A nanobody against the Staphylococcus DNA repair protein RecT

The surface this nanobody covers on RecT, a prophage-associated recombinational repair protein, has three main parts: a helix with both hydrophobic and charged side chains, a beta strand with backbone groups available for pairing, and a nearby loop. Every structure and outcome here is computed from a model of the interface, and none is measured.

The target sequence: MANANSFKEQVSKNEVQETNNEKPKGPRQQVSDLLERMAPEIQKALPSHMSAERMARIAMTAISSNPQLLECNPRSLIGALLQASQIGLEPNTALGQAYLIPYYNHKKKEFEAQLQLSYLGLIELATRTGQYKAIYAHEVYKEDEFYYEYGLHKNLVHKPVDDPNGEPVGYYAVYHLQNGGFDFAYWTKNKIELHAGNYSKAVQKGWNSPWKTDFNAMAKKTVLKDLLKYAPKSIEISQAVGSDSKVTEINKQGEIIDITEYGQEALEG

The starting nanobody: DVQLQASGGGSVQAGGSLRLSCVASQNLSDFKVVGWYRQVPGSQRERVALILNGKEEYAGSVEGRFTISRDNAKNSIYLQMNNLKPEDSAVYYCRAQNDGAYWGQGTQVTVSS

Predicted starting complex, target first:
């Protein structure tokens, strides 16, 4: 129901001017025009090596992959695109590194764009540091041989079965550094579920979100984010983790502002 | 553990060609993403080319000049580099990824003017 109203209002407001010679602009052209008008503000927010022109191209590509983004508050869409640009990931491309997800905000009664990082996006950021030899994550099932210990003599052993039954009991992520260092994190499924409930309004309310549609992928991403928080040379990773799953917009000073609020629900595909 | 061994680097004059090879220690067919990165000292590693779900992606600076390929039967990833420029001089690293990501040791490419 709410999905149709914002486009109808936008289109009808655009018909105030004399239209004998011109048709109303479609939502895609309206976003393109907004990006062009906001280019000076966008350029202020971008890293010095990124242009507002490239930002516009990324936005139009993302909209082609998910036209429901046209229903979002345009400033939230630009905010999410700026977050992606600052961490150097292109959302909604075949690389699968990040996605812009339209969420319905029930309190504001409007759609807002949210940046979601994928597991592949985190791997790309780690690749850029040049410090990692391997990074991986796995589900752990009840039938698996699995053992871990923390402390001064960290150890993790996992011998998975080929065709496990049921749902995972836990998840882990591991990194190995080129210099020989390593670390890992293991979270039980219960800990993952508590985390999802504590930090996602959609999960708290039973609404649609990536936690509902692909729990295992979100669980592995969560453990990897936790592991990488304290990993060497992770400034770009820290920025990516800090911006993941937030709603943002750009102010007139070119600053990205976190406007995440209660009442968000992911759009159904 | 997955190990990747890159080879085929060397010195070449501008306009020349080189072919890089990367051999995996495990069955490469299990890997949905394979690719090449390069690094100049003091800079981040940058993506050169990937194969992701059968589709090739290239950095703009090498598009039309470089070609990535894979041969699953030989557990190998290749990068054909044509019309090389001095700006292509770097250490080149291969990458393979399934649920985890693995990187090989580098091979030096030097392009002289």
């Amino acid at each position: 129901m709410a999905n149709a109203n914002s486009f109808k209002e936008q289109v009808s407001k655009n018909e105030v001017q004399e239209t004998n010679n011109e048709k109303p602009k479609g939502p895609r052209q309206q976003v393109s025009d907004l990006l062009e008008r906001m280019a000076p503000e966008i350029q202020k927010a971008l890293p010095s090596h990124m242009s507002a022109e490239r930002m516009a191209r990324i936005a139009m590509t993302a909209i082609s992959s998910n036209p429901q983004l046209l229903e979002c508050n345009p400033r939230s869409l630009i905010g999410a695109l700026l977050q992606a640009s600052q961490i150097g990931l292109e959302p909604n491309t075949a690389l699968g590194q990040a996605y812009l997800i339209p969420y319905y905000n029930h309190k504001k009664k409007e759609f807002e764009a949210q940046l979601q990082l994928s597991y592949l996006g985190l791997i790309e950021l780690a690749t850029r540091t040049g410090q990692y030899k391997a990074i991986y994550a796995h589900e752990v099932y009840k039938e698996d041989e699995f053992y871990y210990e923390y402390g001064l003599h960290k150890n993790l052993v996992h011998k998975p079965v080929d065709d496990p039954n049921g749902e995972p009991v836990g998840y882990y992520a591991v990194y190995h550094l080129q210099n020989g260092g390593f670390d890992f994190a293991y979270w039980t499924k219960n800990k993952i579920e508590l985390h999802a409930g504590n930090y996602s309004k959609a999960v708290q309310k039973g609404w649609n979100s990536p936690w509902k549609t692909d729990f295992n992928a979100m669980a592995k991403k969560t453990v990897l984010k936790d592991l990488l928080k304290y990993a060497p040379k992770s400034i770009e990773i820290s920025q990516a983790v800090g911006s993941d799953s937030k709603v943002t917009e750009i102010n007139k000073q070119g600053e990205i502002i976190d406007i995440t609020e209660y009442g968000q629900e992911a759009l159904e595909g | 553990d997955v190990q990747l061994q890159a080879s085929g680097g060397g010195s070449v004059q501008a306009g020349g060609s080189l072919r890089l090879s990367c051999v995996a220690s495990q069955n490469l067919s299990d890997f949905k993403v394979v690719g090449w990165y390069r690094q100049v000292p003091g800079s981040q590693r940058e993506r050169v080319a990937l194969i992701l779900n059968g589709k090739e992606e290239y950095a703009g600076s090498v598009e039309g000049r470089f070609t990535i390929s894979r041969d699953n039967a030989k557990n190998s990833i290749y990068l054909q580099m044509n019309n090389l420029k001095p700006e292509d001089s770097a250490v080149y690293y291969c990458r393979a990824q399934n649920d985890g990501a693995y990187w090989g040791q580098g091979t030096q490419v030097t392009v002289s003017s």

Numbering runs sequentially along each chain, with no antibody scheme. At the start, the binder's CDR3 lies along the target strand, where binder A101 and W103 make backbone hydrogen bonds to target I135 and K133. On the helix, target E124 forms salt bridges with binder R47 and R95 and a hydrogen bond with binder Y37. CDR2 rests against target L95 in the loop. Each mutant is compared with the template, meaning the best design so far, which is initially this nanobody.

1. Q97V+Y102L, both in CDR3, is predicted to weaken binding greatly. In the template, Q97 grazes target L120 and I123, and the Y102 ring lies against target A134 and Y136. The mutant has no reliable placement on RecT. Losing a flat aromatic face may matter, as may losing the glutamine amide, but the pair cannot be separated. The template stays.

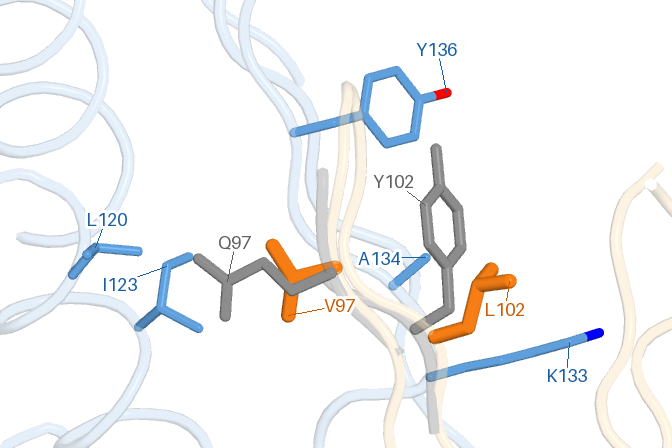
Q97V+Y102L laid onto the template's pose near target L120, I123, A134 and Y136, with old side chains gray, new ones orange and target residues blue. Only one of the repeated predictions is pictured each time, with dashes for its possible hydrogen bonds; some don't hold up in repeat predictions, and the text doesn't count them.

2. With L52R in CDR2 and D99E+G100I in CDR3, predicted affinity decreases sharply. Binder L52 normally meets target L95, D99 has a hydrogen bond to target Y119 involving backbone, and G100 brushes the strand. The model cannot settle on a pose. A charge beside a leucine and a branched residue in place of glycine are both plausible costs, and nothing is kept.

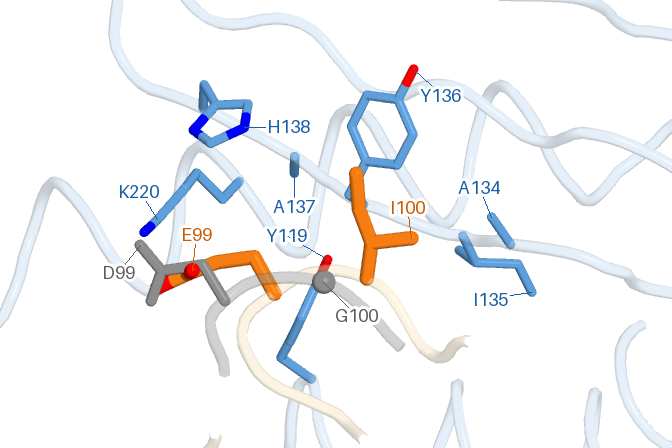
D99E+G100I laid onto the template's pose beside target Y119, I135, Y136 and A137.

3. L50R, a single CDR2 replacement, ranks far worse. The leucine makes only slight contact with target L95, yet with arginine the complex becomes uncertain. That light contact hardly explains so large a loss; perhaps a long, charged side chain fits poorly between CDR2 and the hydrophobic target leucine. L50 remains.

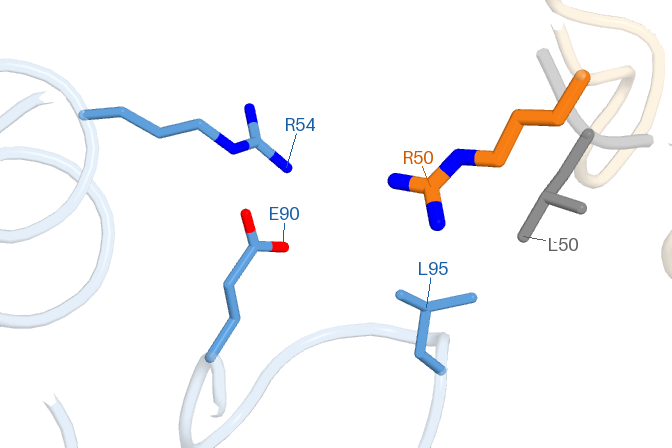
L50R with target R54, E90 and L95.

4. For L50V+A101K+Y102K, spanning CDR2 and CDR3, predicted binding is greatly reduced. Binder A101 sits against target I123 while its backbone pairs with I135, and Y102 covers target A134 and Y136. No dependable pose emerges. Lysines probably suit these largely nonpolar contacts badly, although the shorter side chain at 50 could contribute. The mutant is dropped.

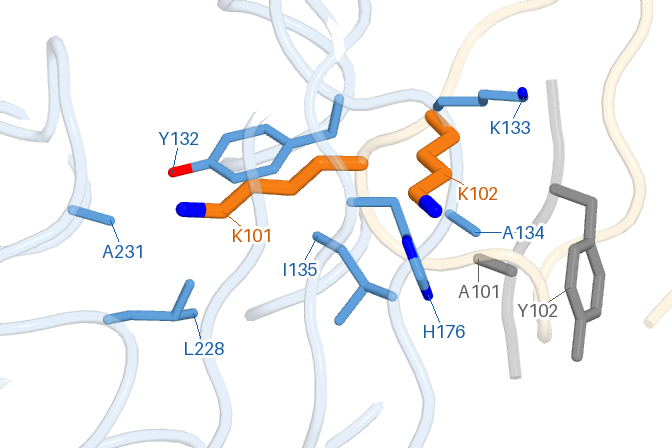
A101K+Y102K laid onto the template's pose near target K133, A134 and I135.

5. E57F in CDR2 with D99Q+G100F in CDR3 leaves predicted binding essentially unchanged. The pose, however, is different. Binder residue 57 leaves target L95 for target Y104 and F111, Q99 hydrogen-bonds to target Q30, and F100 lies against target K25 and G26. A similar rank in another pose says little about what the original site tolerates, and the template is retained.

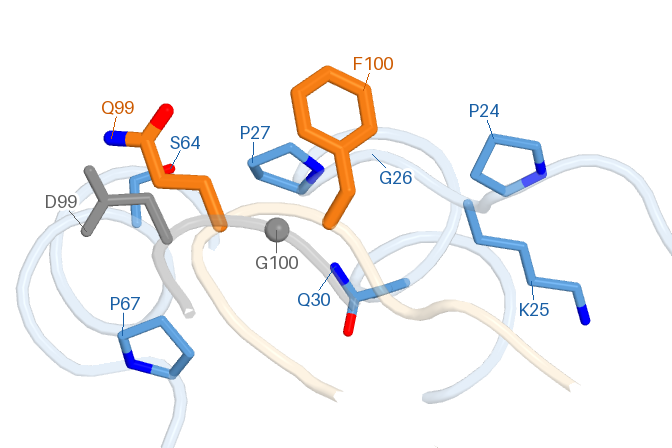
D99Q+G100F with the old binder laid onto the new pose, near target K25, G26 and Q30.

6. L50P+A101M, in CDR2 and CDR3 respectively, ranks worse. The contacts of binder L50 with target L95 and of A101 with target I123 and I135 give way to an unresolved interface. Proline may distort the backbone at 50, or the long methionine may sit awkwardly against the helix. Neither is carried forward.

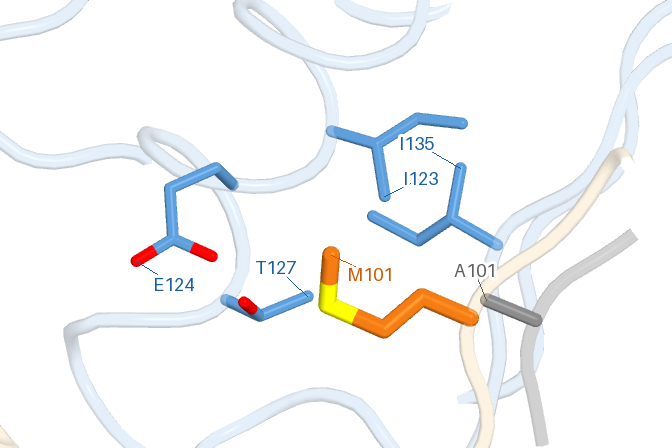
A101M among target I123, E124, T127 and I135.

7. L50F in CDR2 plus G100V in CDR3 is predicted to weaken binding substantially. Both original residues touch RecT lightly, L50 at target L95 and G100 at target Y119, I135 and Y136. With the bulkier pair, the model finds no convincing arrangement. Light contact need not mean spare room, and glycine may also permit a bend that valine resists. The template stands.

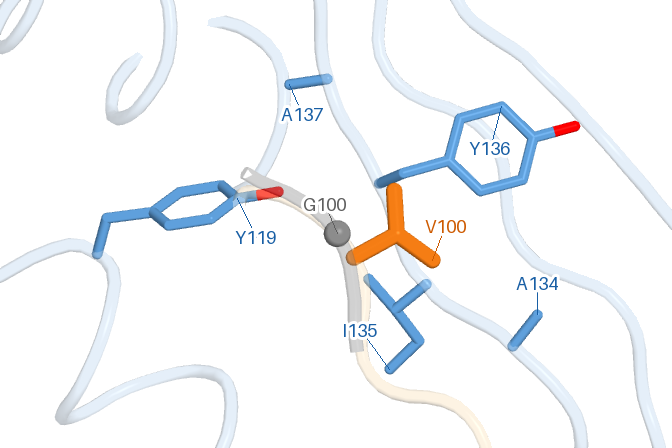
G100V laid onto the template's pose beside target Y119, I135 and Y136.

8. With A101P+Y102A in CDR3, predicted affinity decreases steeply, and the binder's position becomes uncertain. Proline has no backbone NH to donate, which could disrupt pairing with target I135, while alanine removes the ring that covers target A134 and Y136. Either would plausibly loosen CDR3 from the strand, and both are discarded.

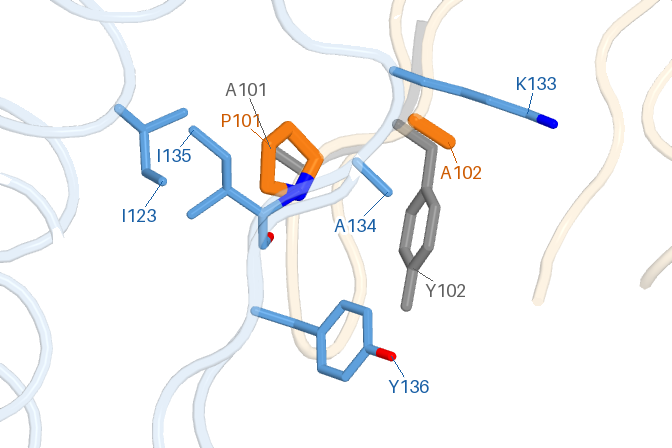
A101P+Y102A laid onto the template's pose by target I123, A134, I135 and Y136.

9. D99W, alone in CDR3, ranks worse. The aspartate has its hydrogen bond to target Y119, whereas the tryptophan mutant cannot be placed with any certainty. This loss belongs to position 99, and it suggests that a large ring is a poor substitute for a small polar group here. The template keeps D99.

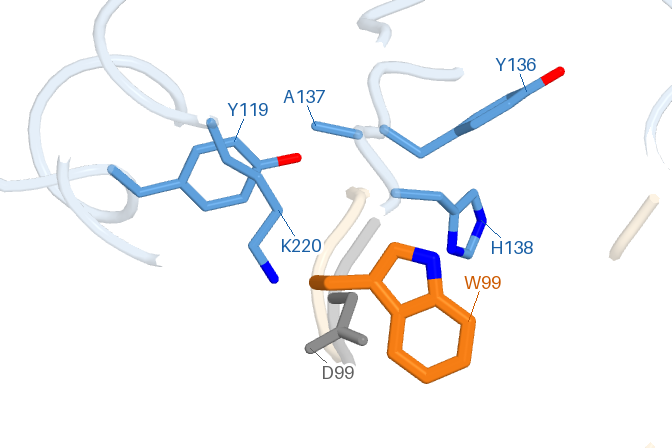
D99W laid onto the template's pose near target Y119, A137 and H138.

10. Under G100S+A101V, adjacent in CDR3, predicted binding is much reduced. These modest enlargements fall where the binder approaches target Y119, I123 and I135, and they leave no trustworthy pose. The old contacts do not reveal which is responsible, though loss of glycine's backbone freedom is one possibility. The template is unaltered.

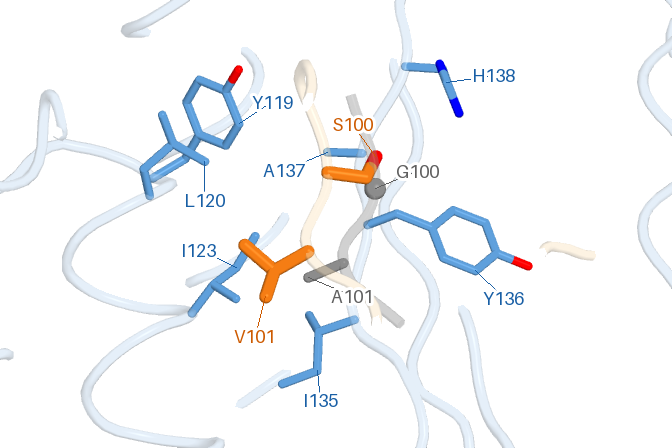
G100S+A101V with target Y119, I123, I135 and Y136.

11. D99I+Y102F, again in CDR3, is predicted to weaken binding. Isoleucine puts a nonpolar branch at the position bonded to target Y119, and phenylalanine keeps the ring that faces target A134 and Y136 but lacks its hydroxyl. The pose is unresolved. A preference for polarity at 99 would fit, but Y102F is not tested alone. Neither is adopted.

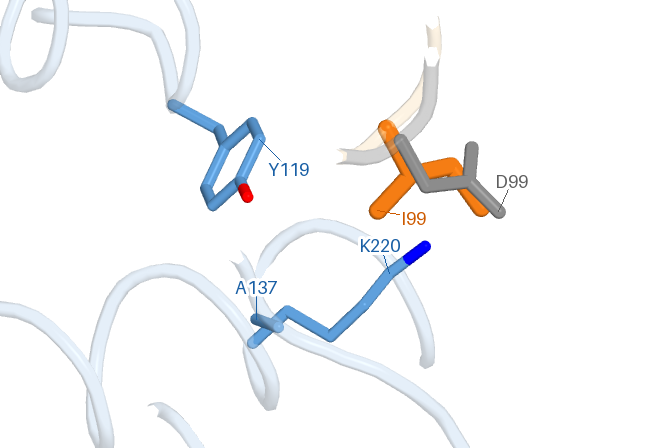
D99I near target Y119, A137 and K220.

12. With L52I+E57F, both in CDR2, predicted affinity increases. I52 maintains the contact with target L95, while F57 reaches target A94 as well as L95, and binder Y37 now also presses against target E124. Exchanging a carboxylate for a ring plausibly suits this nonpolar patch, though the credit belongs to the pair. This mutant becomes the template.

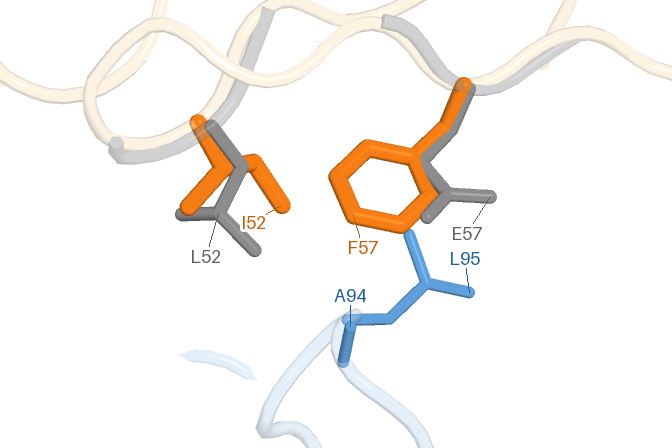
L52I+E57F against target A94 and L95.

13. I52T in CDR2 with D99N+A101I in CDR3 ranks better. The pose shifts, and T52 now meets target A94 instead of L95. N99 trades the bond to target Y119 for hydrogen bonds with the backbone of target A137, extending the strand pairing. I101 keeps its backbone link to target I135 and spans both I123 and E124. In the framework, binder Y37 loses target E124 and T127, E46 meets target H49, and R47 gains a salt bridge to target E90 while nearing the like-charged R54. Longer pairing and fuller packing may outweigh the losses. All three replacements enter the template.

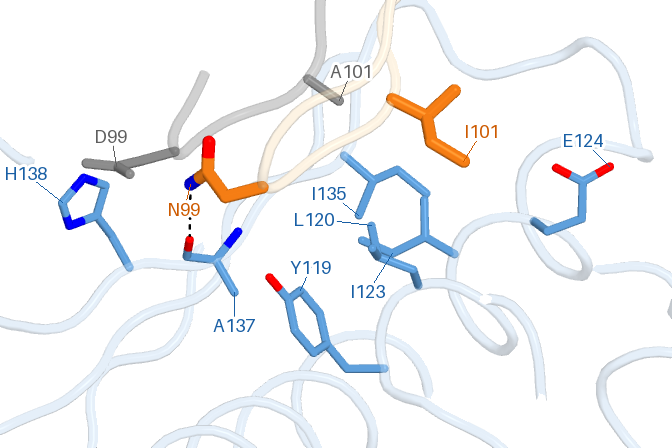
D99N+A101I with target Y119, I123, E124, I135 and A137.

14. For R95P+I101L in CDR3, predicted affinity decreases greatly. Binder R95 supplies a salt bridge to target E124, and I101 fits against target I123 and E124. The mutant has no stable placement in the model. Proline removes the charge and may strain the base of the loop, but the leucine could also be costly. The template holds.

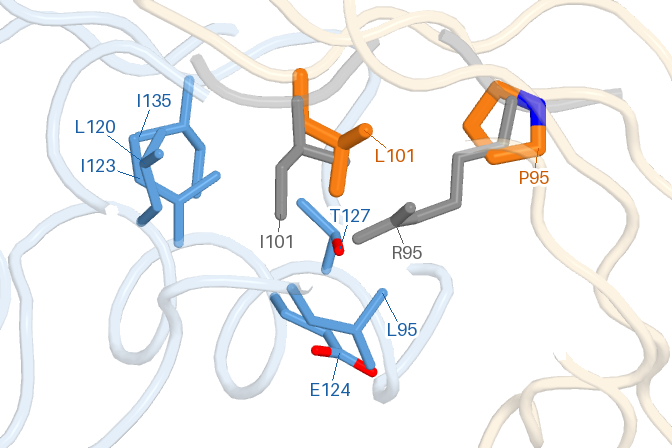
R95P+I101L near target L95, I123, E124 and I135.

15. L50I+I101L, in CDR2 and CDR3, ranks far worse. In this template L50 lies firmly against target L95, and I50 only skims it. L101 keeps the same partners as I101, including the backbone bond to target I135. These small contact changes do not account for the size of the loss; the exact branching of one or both side chains may matter. L50 and I101 stay.

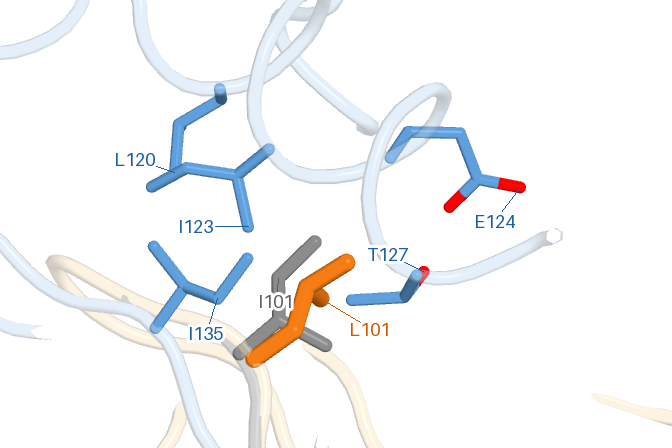
I101L among target I123, E124, T127 and I135.

16. With Y102W alone in CDR3, predicted binding is improved. Tryptophan lies against the same target residues as tyrosine, A134 and Y136, and its broader ring probably covers them more fully. Because nothing else changes, the gain belongs to this replacement, which joins the template.

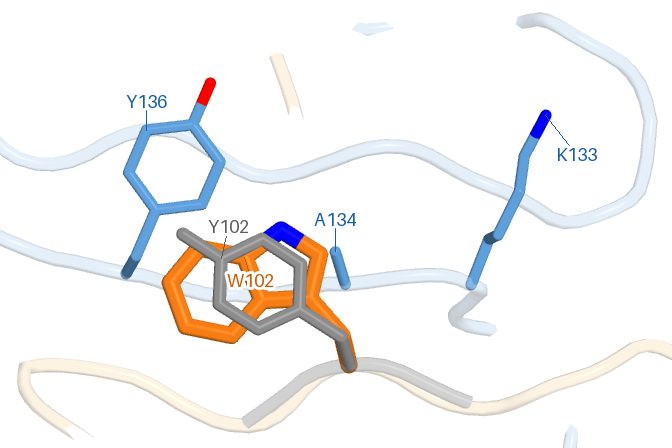
Y102W beside target K133, A134 and Y136.

That last mutant is the best design overall. It carries L52T+E57F+D99N+A101I+Y102W, ranks far better than the start, and has an interface that is predicted with confidence.

The final sequence: DVQLQASGGGSVQAGGSLRLSCVASQNLSDFKVVGWYRQVPGSQRERVALITNGKEFYAGSVEGRFTISRDNAKNSIYLQMNNLKPEDSAVYYCRAQNNGIWWGQGTQVTVSS

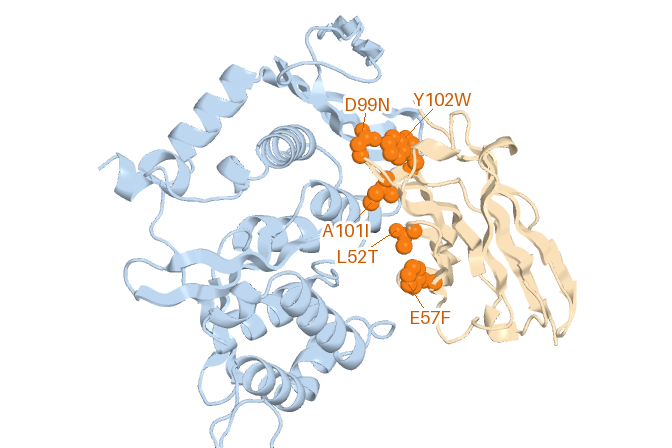
The final complex, with RecT pale blue, the nanobody pale orange and the side chains that differ from the start as orange spheres.

What does this surface want? The predictions favor a CDR3 that pairs with the target strand, through the backbones of binder N99, I101 and W103 to target A137, I135 and K133. They favor a broad aromatic at 102 over target A134 and Y136, the one gain traced to a single replacement. Small, polar asparagine at 99 and isoleucine at 101, facing target I123 and E124, do well as part of a group. Binder W103 covers target T127, and arginines at 95 and 47 complement target E124 and E90.

At the target loop, the predictions favor keeping binder L50 against target L95, helped by V33 and by a hydrogen bond from Q97 to the L95 backbone, with T52 beside target A94. F57 arrives in an improved mutant but is not among the final design's main contacts, so its role is uncertain.

The clearest things to avoid are arginine at 50 and tryptophan at 99, each unfavorable alone. With less certainty, since the evidence comes from combinations, the predictions argue against any other replacement tried at L50, giving up G100, proline at 95 or 101, leucine or lysine at 101, and a nonaromatic residue at 102.